# Side-chain preferences of a nanobody modelled against an arachnid PEP-utilising enzyme mobile domain

The surface covered by the binder was made up of short helices, adjoining strands and their connecting loops, and it mixed hydrophobic and polar residues. It belonged to a PEP-utilising enzyme mobile domain-containing protein from Arachnida, of which the sequence used may represent a single domain. All structures and binding outcomes described here were predicted in silico rather than measured.

Target sequence: MAPGSMMRGTPVCAGQVKAPVCVVTTLEDADQIQQGDILVTYATDVGWSPYFPLLGGIVTELGGLISHGAVIAREFGLPSIVGVHGATRQFQSGQIVLLDGSQGTIGLAVAE

Starting nanobody (VHH): EVQLLESGGGEVQPGGSLRLSCAASGFTISSYVMSWYRQAPGKQREWVSTIGRSGLPLYAESVKGRFTISRDNAKNTLYLQMSSLRAEDTAVYYCAKTEREADYETGLNKPHLYWGQGTLVTVKP

This is the structural model for those sequences.
Amino acid sequence: MAPGSMMRGTPVCAGQVKAPVCVVTTLEDADQIQQGDILVTYATDVGWSPYFPLLGGIVTELGGLISHGAVIAREFGLPSIVGVHGATRQFQSGQIVLLDGSQGTIGLAVAE
Amino acid sequence: EVQLLESGGGEVQPGGSLRLSCAASGFTISSYVMSWYRQAPGKQREWVSTIGRSGLPLYAESVKGRFTISRDNAKNTLYLQMSSLRAEDTAVYYCAKTEREADYETGLNKPHLYWGQGTLVTVKP
Repeated sequence: MAPGSMMRGTPVCAGQVKAPVCVVTTLEDADQIQQGDILVTYATDVGWSPYFPLLGGIVTELGGLISHGAVIAREFGLPSIVGVHGATRQFQSGQIVLLDGSQGTIGLAVAE
Repeated sequence: EVQLLESGGGEVQPGGSLRLSCAASGFTISSYVMSWYRQAPGKQREWVSTIGRSGLPLYAESVKGRFTISRDNAKNTLYLQMSSLRAEDTAVYYCAKTEREADYETGLNKPHLYWGQGTLVTVKP
């Protein structure tokens, strides 16, 4: 992903979070997630529930304002955007990103 | 100061029931997302159940239909009613509070988890 680039999606829960992204496309690999990580995946369902209290944010490729992940994100106050097509291919686990759940953006964090 | 004190653990036979309690002090329990986690010997801590600020409960698939999370706001206490207990439910059970406050130095909204000390549940083989 080019420096300074950002991807856009549908805002579903407000808040900004700067944290490592964890790209996880199957639940079998979800044990990689560290407290505070921003999860990037295709979609979430009840199987992802263990991670919601630990996450800093959620970004999904699929889903809309009333999707399962959007409802849970709002209930938990978890910064989130949905419908970010290609996010699982554009990010790599460990990259530091800024997720803006208010503006509906995610991009590589600027180095300090 | 935030404190979480779990109780209600003990030994039970398979198929038995226990009710765990988590007495909270230093904050109003209904204003926060509250969870139960457990850690079996030699395993990583795993999520069991969460109750949202509105009272919406979520459960791990392995406990759904057997465990019930609830809270008593007058007593400022979180509960986990466990039934149909199995040997694989043996673990130390932890109460957790999730807080998402802005970090003054970064200005970003990060989760902070506050943990209790745990209560041991042993289900005999």

The nanobody's 125 residues were numbered sequentially, not by an antibody scheme. Each variant was made from, and compared with, the parent sequence, meaning the best design up to that point. The first parent sequence was the starting nanobody, which could not be placed reliably on the target.

1. Ser35Leu, in CDR1, was predicted to be damaging. Neither the serine nor the leucine form adopted a dependable binding orientation, so no contact could account for the result. The starting nanobody remained the parent sequence.

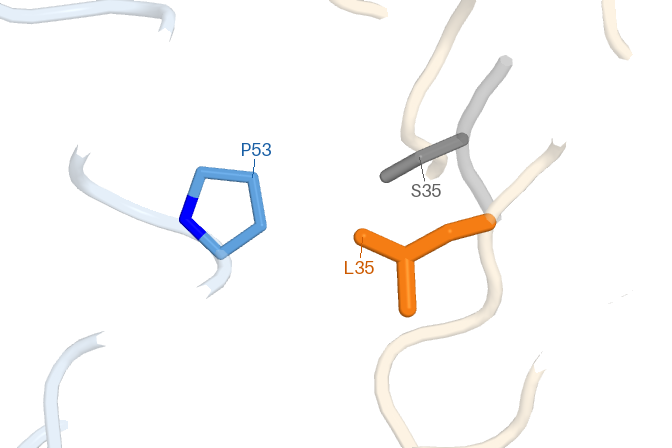
Binder edit Ser35Leu is shown beside target Pro53, with the old side chain in gray, the new one in orange and the target residue in blue. Only one of the repeated predictions is pictured each time, with dashes for its possible hydrogen bonds; the description keeps to bonds found in a majority of the models.

2. Gly52Glu, in CDR2, scored below the parent sequence and was discarded. The edit added bulk and negative charge where there had been no side chain, but the complex was too uncertain to show whether either mattered.

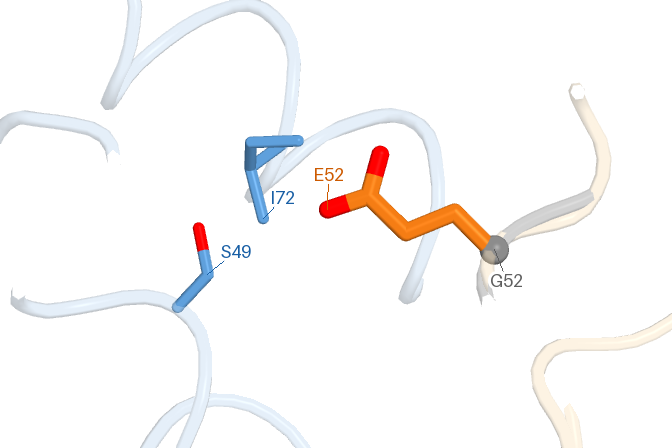
Gly52Glu is shown with target Ser49 and Ile72, the old binder superimposed on the new pose.

3. With Thr98Phe and Arg100Lys together in CDR3, computed binding went down. One edit introduced an aromatic ring, and the other exchanged a guanidinium group for an amine with less hydrogen-bonding capacity. The binder's placement was still unresolved, so the loss went unexplained, and neither edit was kept.

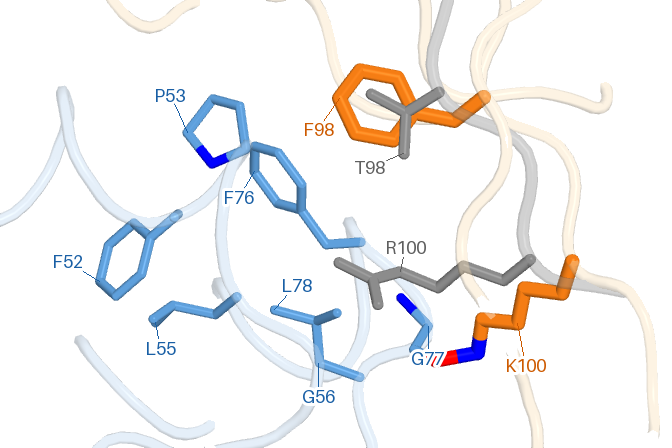
Thr98Phe and Arg100Lys are shown among target Phe52, Pro53, Leu55, Phe76 and Leu78.

4. Ser54Lys, in CDR2, was predicted to be advantageous. A well-defined complex now emerged, in which the backbone of binder Lys54 hydrogen-bonded to Glu75 on a target helix, and the lysine also rested against that glutamate. A positive charge near the acid may have helped, although no salt bridge was seen. This variant became the parent sequence.

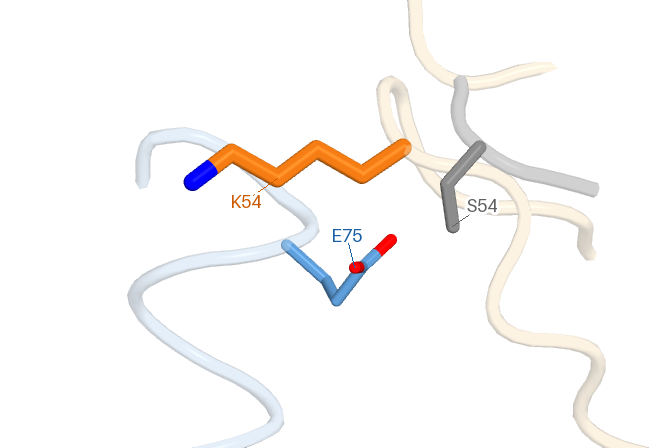
Ser54Lys is shown next to target Glu75.

5. Lys54Gly in CDR2, combined with Thr98Val in CDR3, improved the modelled interface. Binder Gly54 gave up the packing against target Glu75 but kept the backbone hydrogen bond, which therefore did not require lysine. Binder Val98 lay against target Pro53, which threonine had only grazed, and a methyl group in place of a hydroxyl plausibly suited that nonpolar ring. Binder Asn109 also gained a hydrogen bond to the backbone of target Gln16. The benefit could not be divided between the edits, and both were carried forward.

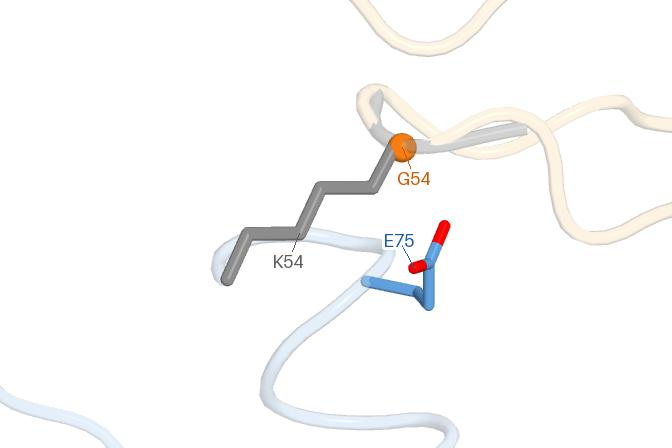
Lys54Gly is shown next to target Glu75.

6. Pro111Val, in CDR3, gave a much higher predicted affinity. Like the proline, the valine hydrogen-bonded through its backbone to target Gln35 and lay against target Gln35, Gly36 and Leu54, though it no longer touched target Leu55. Binder Asn109 exchanged its bond to the backbone of target Gln16 for one to that of Lys18, while binder Arg100 lost its bond to the backbone of target Phe76. These changes did not readily explain so large a gain, but removing the constraint of the proline ring may have let the loop settle more favorably. Val111 entered the parent sequence.

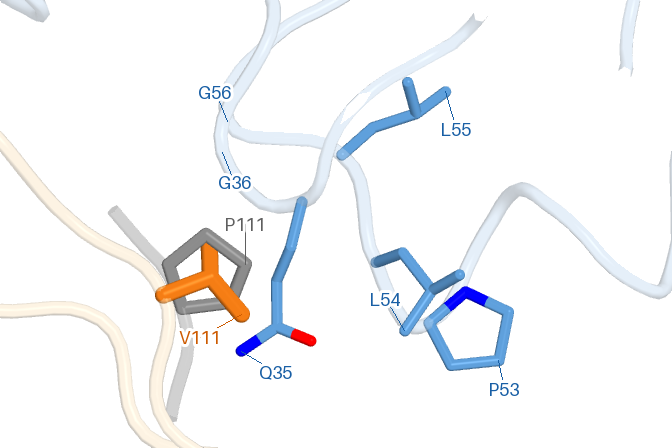
Pro111Val is shown with target Gln35, Gly36 and the stretch from Pro53 to Gly56.

7. When Leu58Val in CDR2 was paired with Asn109Trp in CDR3, the modelled interface deteriorated sharply. The shorter binder Val58 still reached target Phe76 but not Ile72. Binder Asn109 had rested on target Val17 and bonded to the backbone of target Lys18 through both its main chain and its side chain. Tryptophan instead lay against target Gly15, Gln16 and Pro79, and its backbone paired with Gln16. Either the lost hydrophobic contact or the shifted strand pairing could have been responsible, and both edits were dropped.

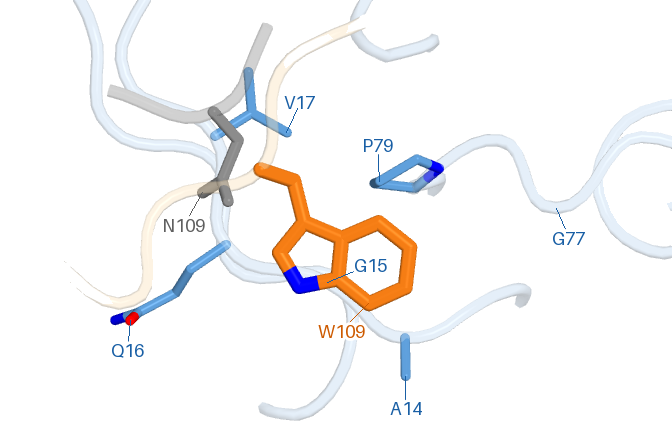
Asn109Trp is shown with target Gly15, Gln16, Val17 and Pro79, the old binder superimposed on the new pose.

8. Gly54Lys in CDR2 with Arg100Trp in CDR3 scored far below the parent sequence and was rejected. Binder Gly54 had bonded to target Glu75, while binder Arg100 had bonded to the backbone of target Phe52, Pro53 and Leu55 and leaned on Leu78. After the edits, no credible binding mode remained. Lysine had already been compatible with a defined complex at position 54, so the likelier cause was tryptophan, which cannot reproduce arginine's spread of hydrogen-bond donors. That edit was not tested alone, however.

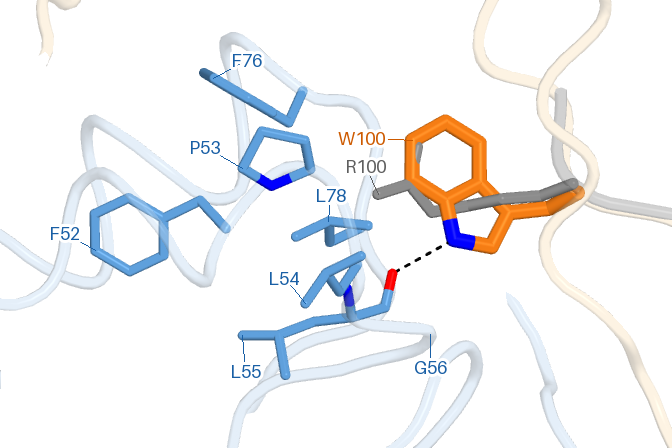
Arg100Trp is shown with target Phe52 to Gly56, Phe76 and Leu78.

9. His112Arg, in CDR3, was predicted to be tolerated, with no clear gain. Both residues only brushed target Gln35, which suggested a peripheral position. The parent sequence kept histidine.

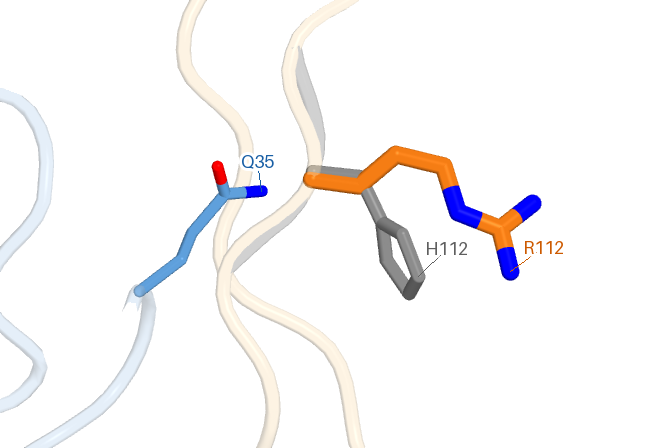
His112Arg is shown beside target Gln35.

10. Arg53Thr, in CDR2, left computed binding essentially unchanged. The arginine's main chain had hydrogen-bonded to the backbone of target Glu75, whereas threonine reached that backbone through its side chain. One bond appeared to substitute for the other, and the edit was not retained.

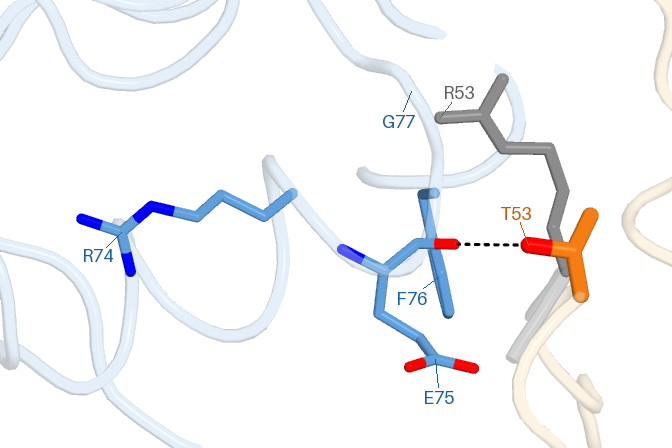
Arg53Thr is shown with target Arg74, Glu75, Phe76 and Gly77.

11. Arg53Tyr scored about level with the parent sequence. Tyrosine preserved the main-chain bond to target Glu75 and added packing against target Phe76 and Gly77. The extra contact brought no evident benefit, so arginine stayed.

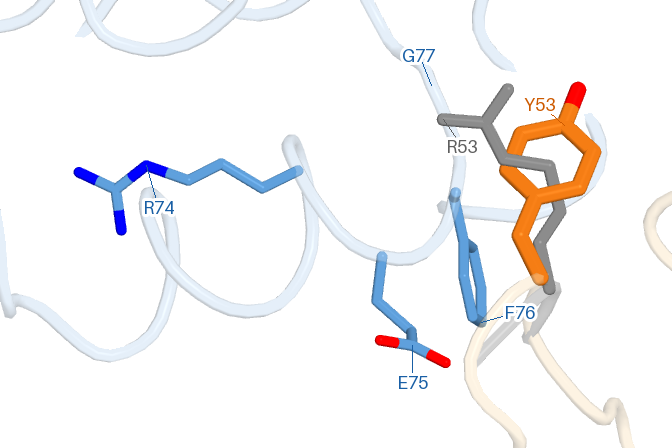
Arg53Tyr is shown against the target segment from Arg74 to Gly77.

12. Gly54Ser in CDR2 and Leu113Ile in CDR3 together lowered predicted affinity. Serine kept the backbone bond to target Glu75 and added one from its hydroxyl, but binder Arg53, Gly55 and Leu56 all lost their backbone bonds to that residue. Glycine may have permitted a loop shape that serine disfavored. Meanwhile, binder residue 113 moved from target Leu54 to the more polar Gln35, which offered another explanation. New contacts from binder Arg100 to target Phe76, and from binder Leu108 and Asn109 to target Gln16, did not compensate. Neither edit was kept.

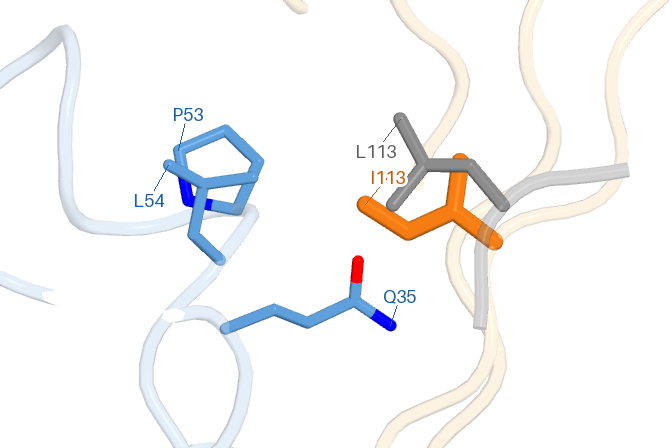
Leu113Ile is shown with target Gln35, Pro53 and Leu54.

13. Val33Ile, in CDR1, made no appreciable difference to predicted affinity. The larger side chain maintained contact with target Phe76 and extended to target Pro53. This hydrophobic patch seemed to accept the extra carbon without rewarding it, and valine was retained.

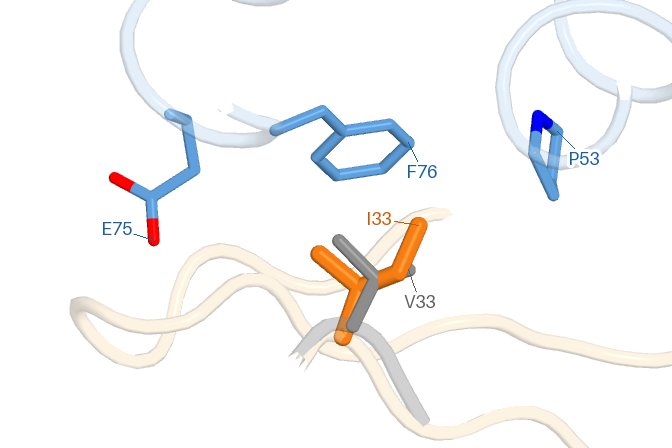
Val33Ile is shown with target Pro53, Glu75 and Phe76.

14. Arg53His, in CDR2, was predicted to be neutral and was not adopted. Histidine conserved the main-chain bond to target Glu75 and also touched target Phe76. The similar showing of arginine, threonine, tyrosine and histidine implied that side-chain identity mattered little here while a bond to the Glu75 backbone persisted.

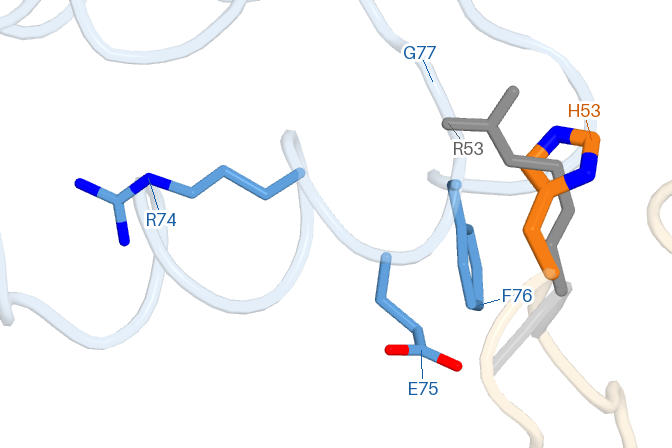
Arg53His is shown alongside target Arg74 to Gly77.

15. With Arg53Glu in CDR2 and Leu108Trp in CDR3, computed binding fell steeply. Binder Glu53 kept the main-chain bond to target Glu75, and binder Trp108 kept leucine's contacts with target Lys18 and Ile96 while adding Pro20. Binder Arg100 also gained a bond to the backbone of target Phe76, so the contacts did not explain the fall. Repulsion between the two glutamates or a poor fit of the bulky indole was possible, but the edits were not separated. Both were discarded.

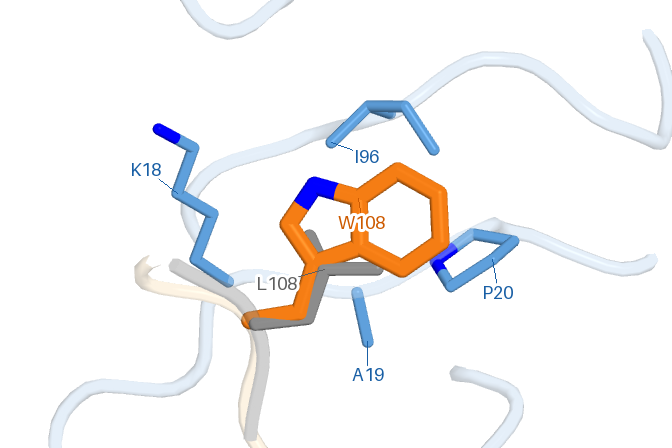
Leu108Trp is shown with target Lys18, Ala19, Pro20 and Ile96.

16. Val111Thr, in CDR3, was predicted to be damaging. Threonine, similar to valine in shape but polar, kept the contacts with target Gln35 and Leu54, lost that with Gly36 and hydrogen-bonded to the backbone of target Leu55. Binder Arg100 traded its bonds to the backbone of target Phe52 and Pro53 for one to Phe76, and binder Leu113 came away from target Leu54. The hydroxyl thus found a partner but apparently disturbed its neighbors, and valine stayed.

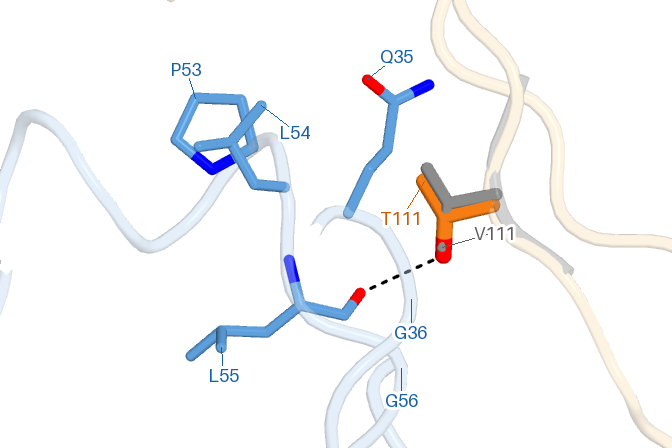
Val111Thr is shown with target Gln35, Gly36 and Pro53 to Gly56.

17. After Leu56Ile in CDR2, the modelled interface was neither better nor worse. Both isomers lay against target Glu75 and bonded to it through their backbone, so the position of the branch seemed unimportant. The parent sequence was unchanged.

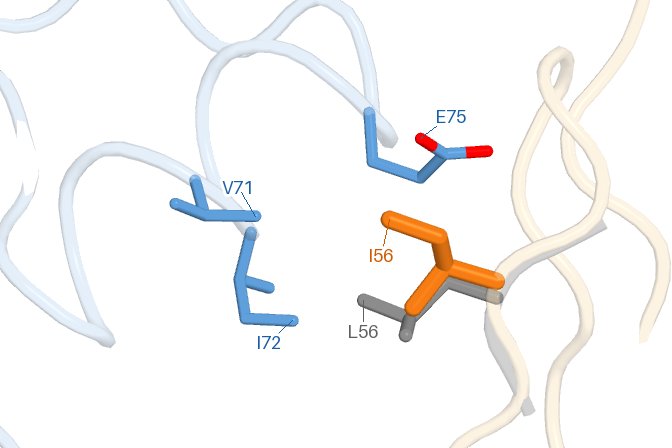
Leu56Ile is shown with target Val71, Ile72 and Glu75.

18. Val33Leu in CDR1, together with Leu108Gln and Leu113Glu in CDR3, was predicted to be severely damaging. In the parent sequence, Val33 had touched target Phe76, Leu108 had covered target Lys18 and Ile96, and Leu113 had met target Leu54. The variant could no longer be positioned with confidence. Placing polar or charged groups at two hydrophobic contacts was a plausible cause, although Val33Leu could also have contributed. None of the edits was kept.

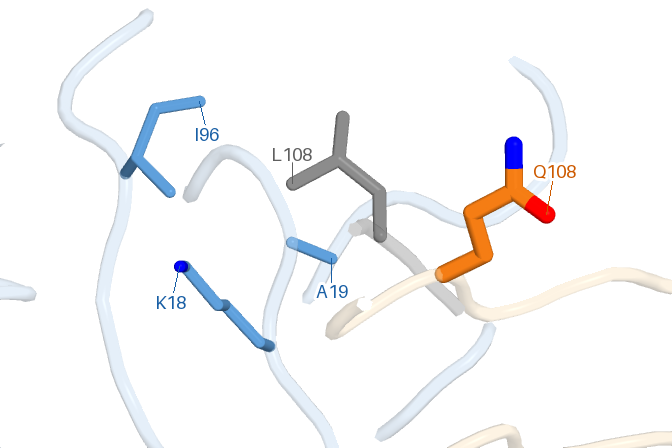
Leu108Gln is shown with target Lys18, Ala19 and Ile96.

19. Arg53Leu and Leu58Tyr in CDR2, with Val98Thr in CDR3, scored above the parent sequence. Binder Leu53 kept the main-chain bond to target Glu75 and added packing against it. Binder Tyr58 lay across target Glu75 and Phe76, whereas leucine had touched Ile72 and Phe76. The restored binder Thr98 replaced packing against target Pro53 with a hydrogen bond to its backbone. Binder Arg100 shifted a bond from the backbone of target Pro53 to that of Phe76, and binder Thr50 lost contact with Pro53. Fuller coverage of the target helix end may have helped, but no single edit could be credited. All three were carried forward.

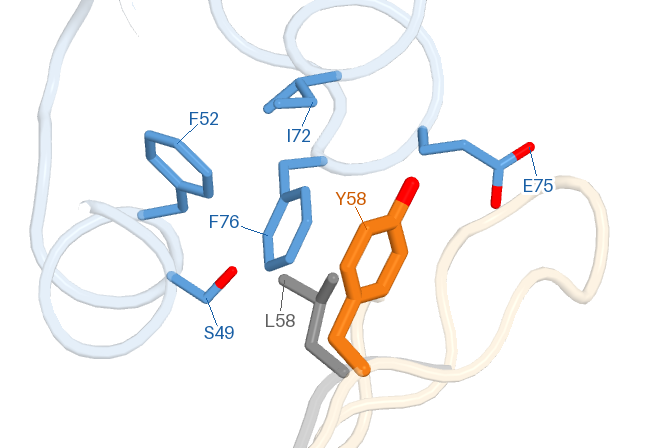
Leu58Tyr is shown with target Ser49, Phe52, Ile72, Glu75 and Phe76.

Variant 19 was the best design overall. It scored far above the starting nanobody, had a confidently predicted interface and differed from the start by Arg53Leu, Ser54Gly, Leu58Tyr and Pro111Val.

Final sequence: EVQLLESGGGEVQPGGSLRLSCAASGFTISSYVMSWYRQAPGKQREWVSTIGLGGLPYYAESVKGRFTISRDNAKNTLYLQMSSLRAEDTAVYYCAKTEREADYETGLNKVHLYWGQGTLVTVKP

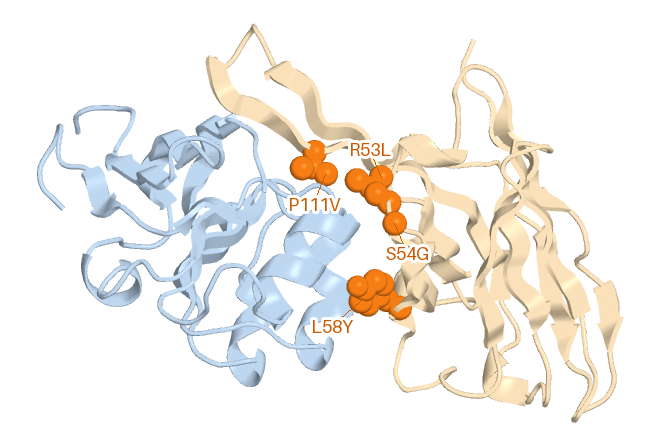
The whole final complex is shown with the target in pale blue, the binder in pale orange and the side chains that differ from the start as orange spheres.

Taken together, the predictions favored a binder that held target Glu75 with the backbone of CDR2 residues 53 to 56. Glycine at binder position 54 suited this arrangement, although its contribution was never isolated. Position 56 accepted leucine or isoleucine, and position 53 accepted varied side chains, with glutamate in doubt. Nearby, target Phe76 was covered by binder Val33, Thr50 and Tyr58, with isoleucine equally acceptable at 33, while the binder's framework Trp47 rested on target Ser49 and Pro50.

In CDR3, the clearest predicted preference was for a small, branched, nonpolar side chain at binder position 111, where valine outscored both proline and threonine in single edits. Position 98 accommodated threonine or valine. Less direct evidence, from combined edits, favored keeping binder Arg100 and Asn109 to hydrogen-bond to the target backbone, Leu108 to cover target Lys18 and Ile96, and Leu113 to meet target Leu54. The predictions disfavored variants carrying tryptophan at binder positions 100, 108 or 109, or polar replacements for those two leucines. Added contacts alone did not reliably raise computed binding, and the better designs combined backbone hydrogen bonds with well-fitted hydrophobic side chains.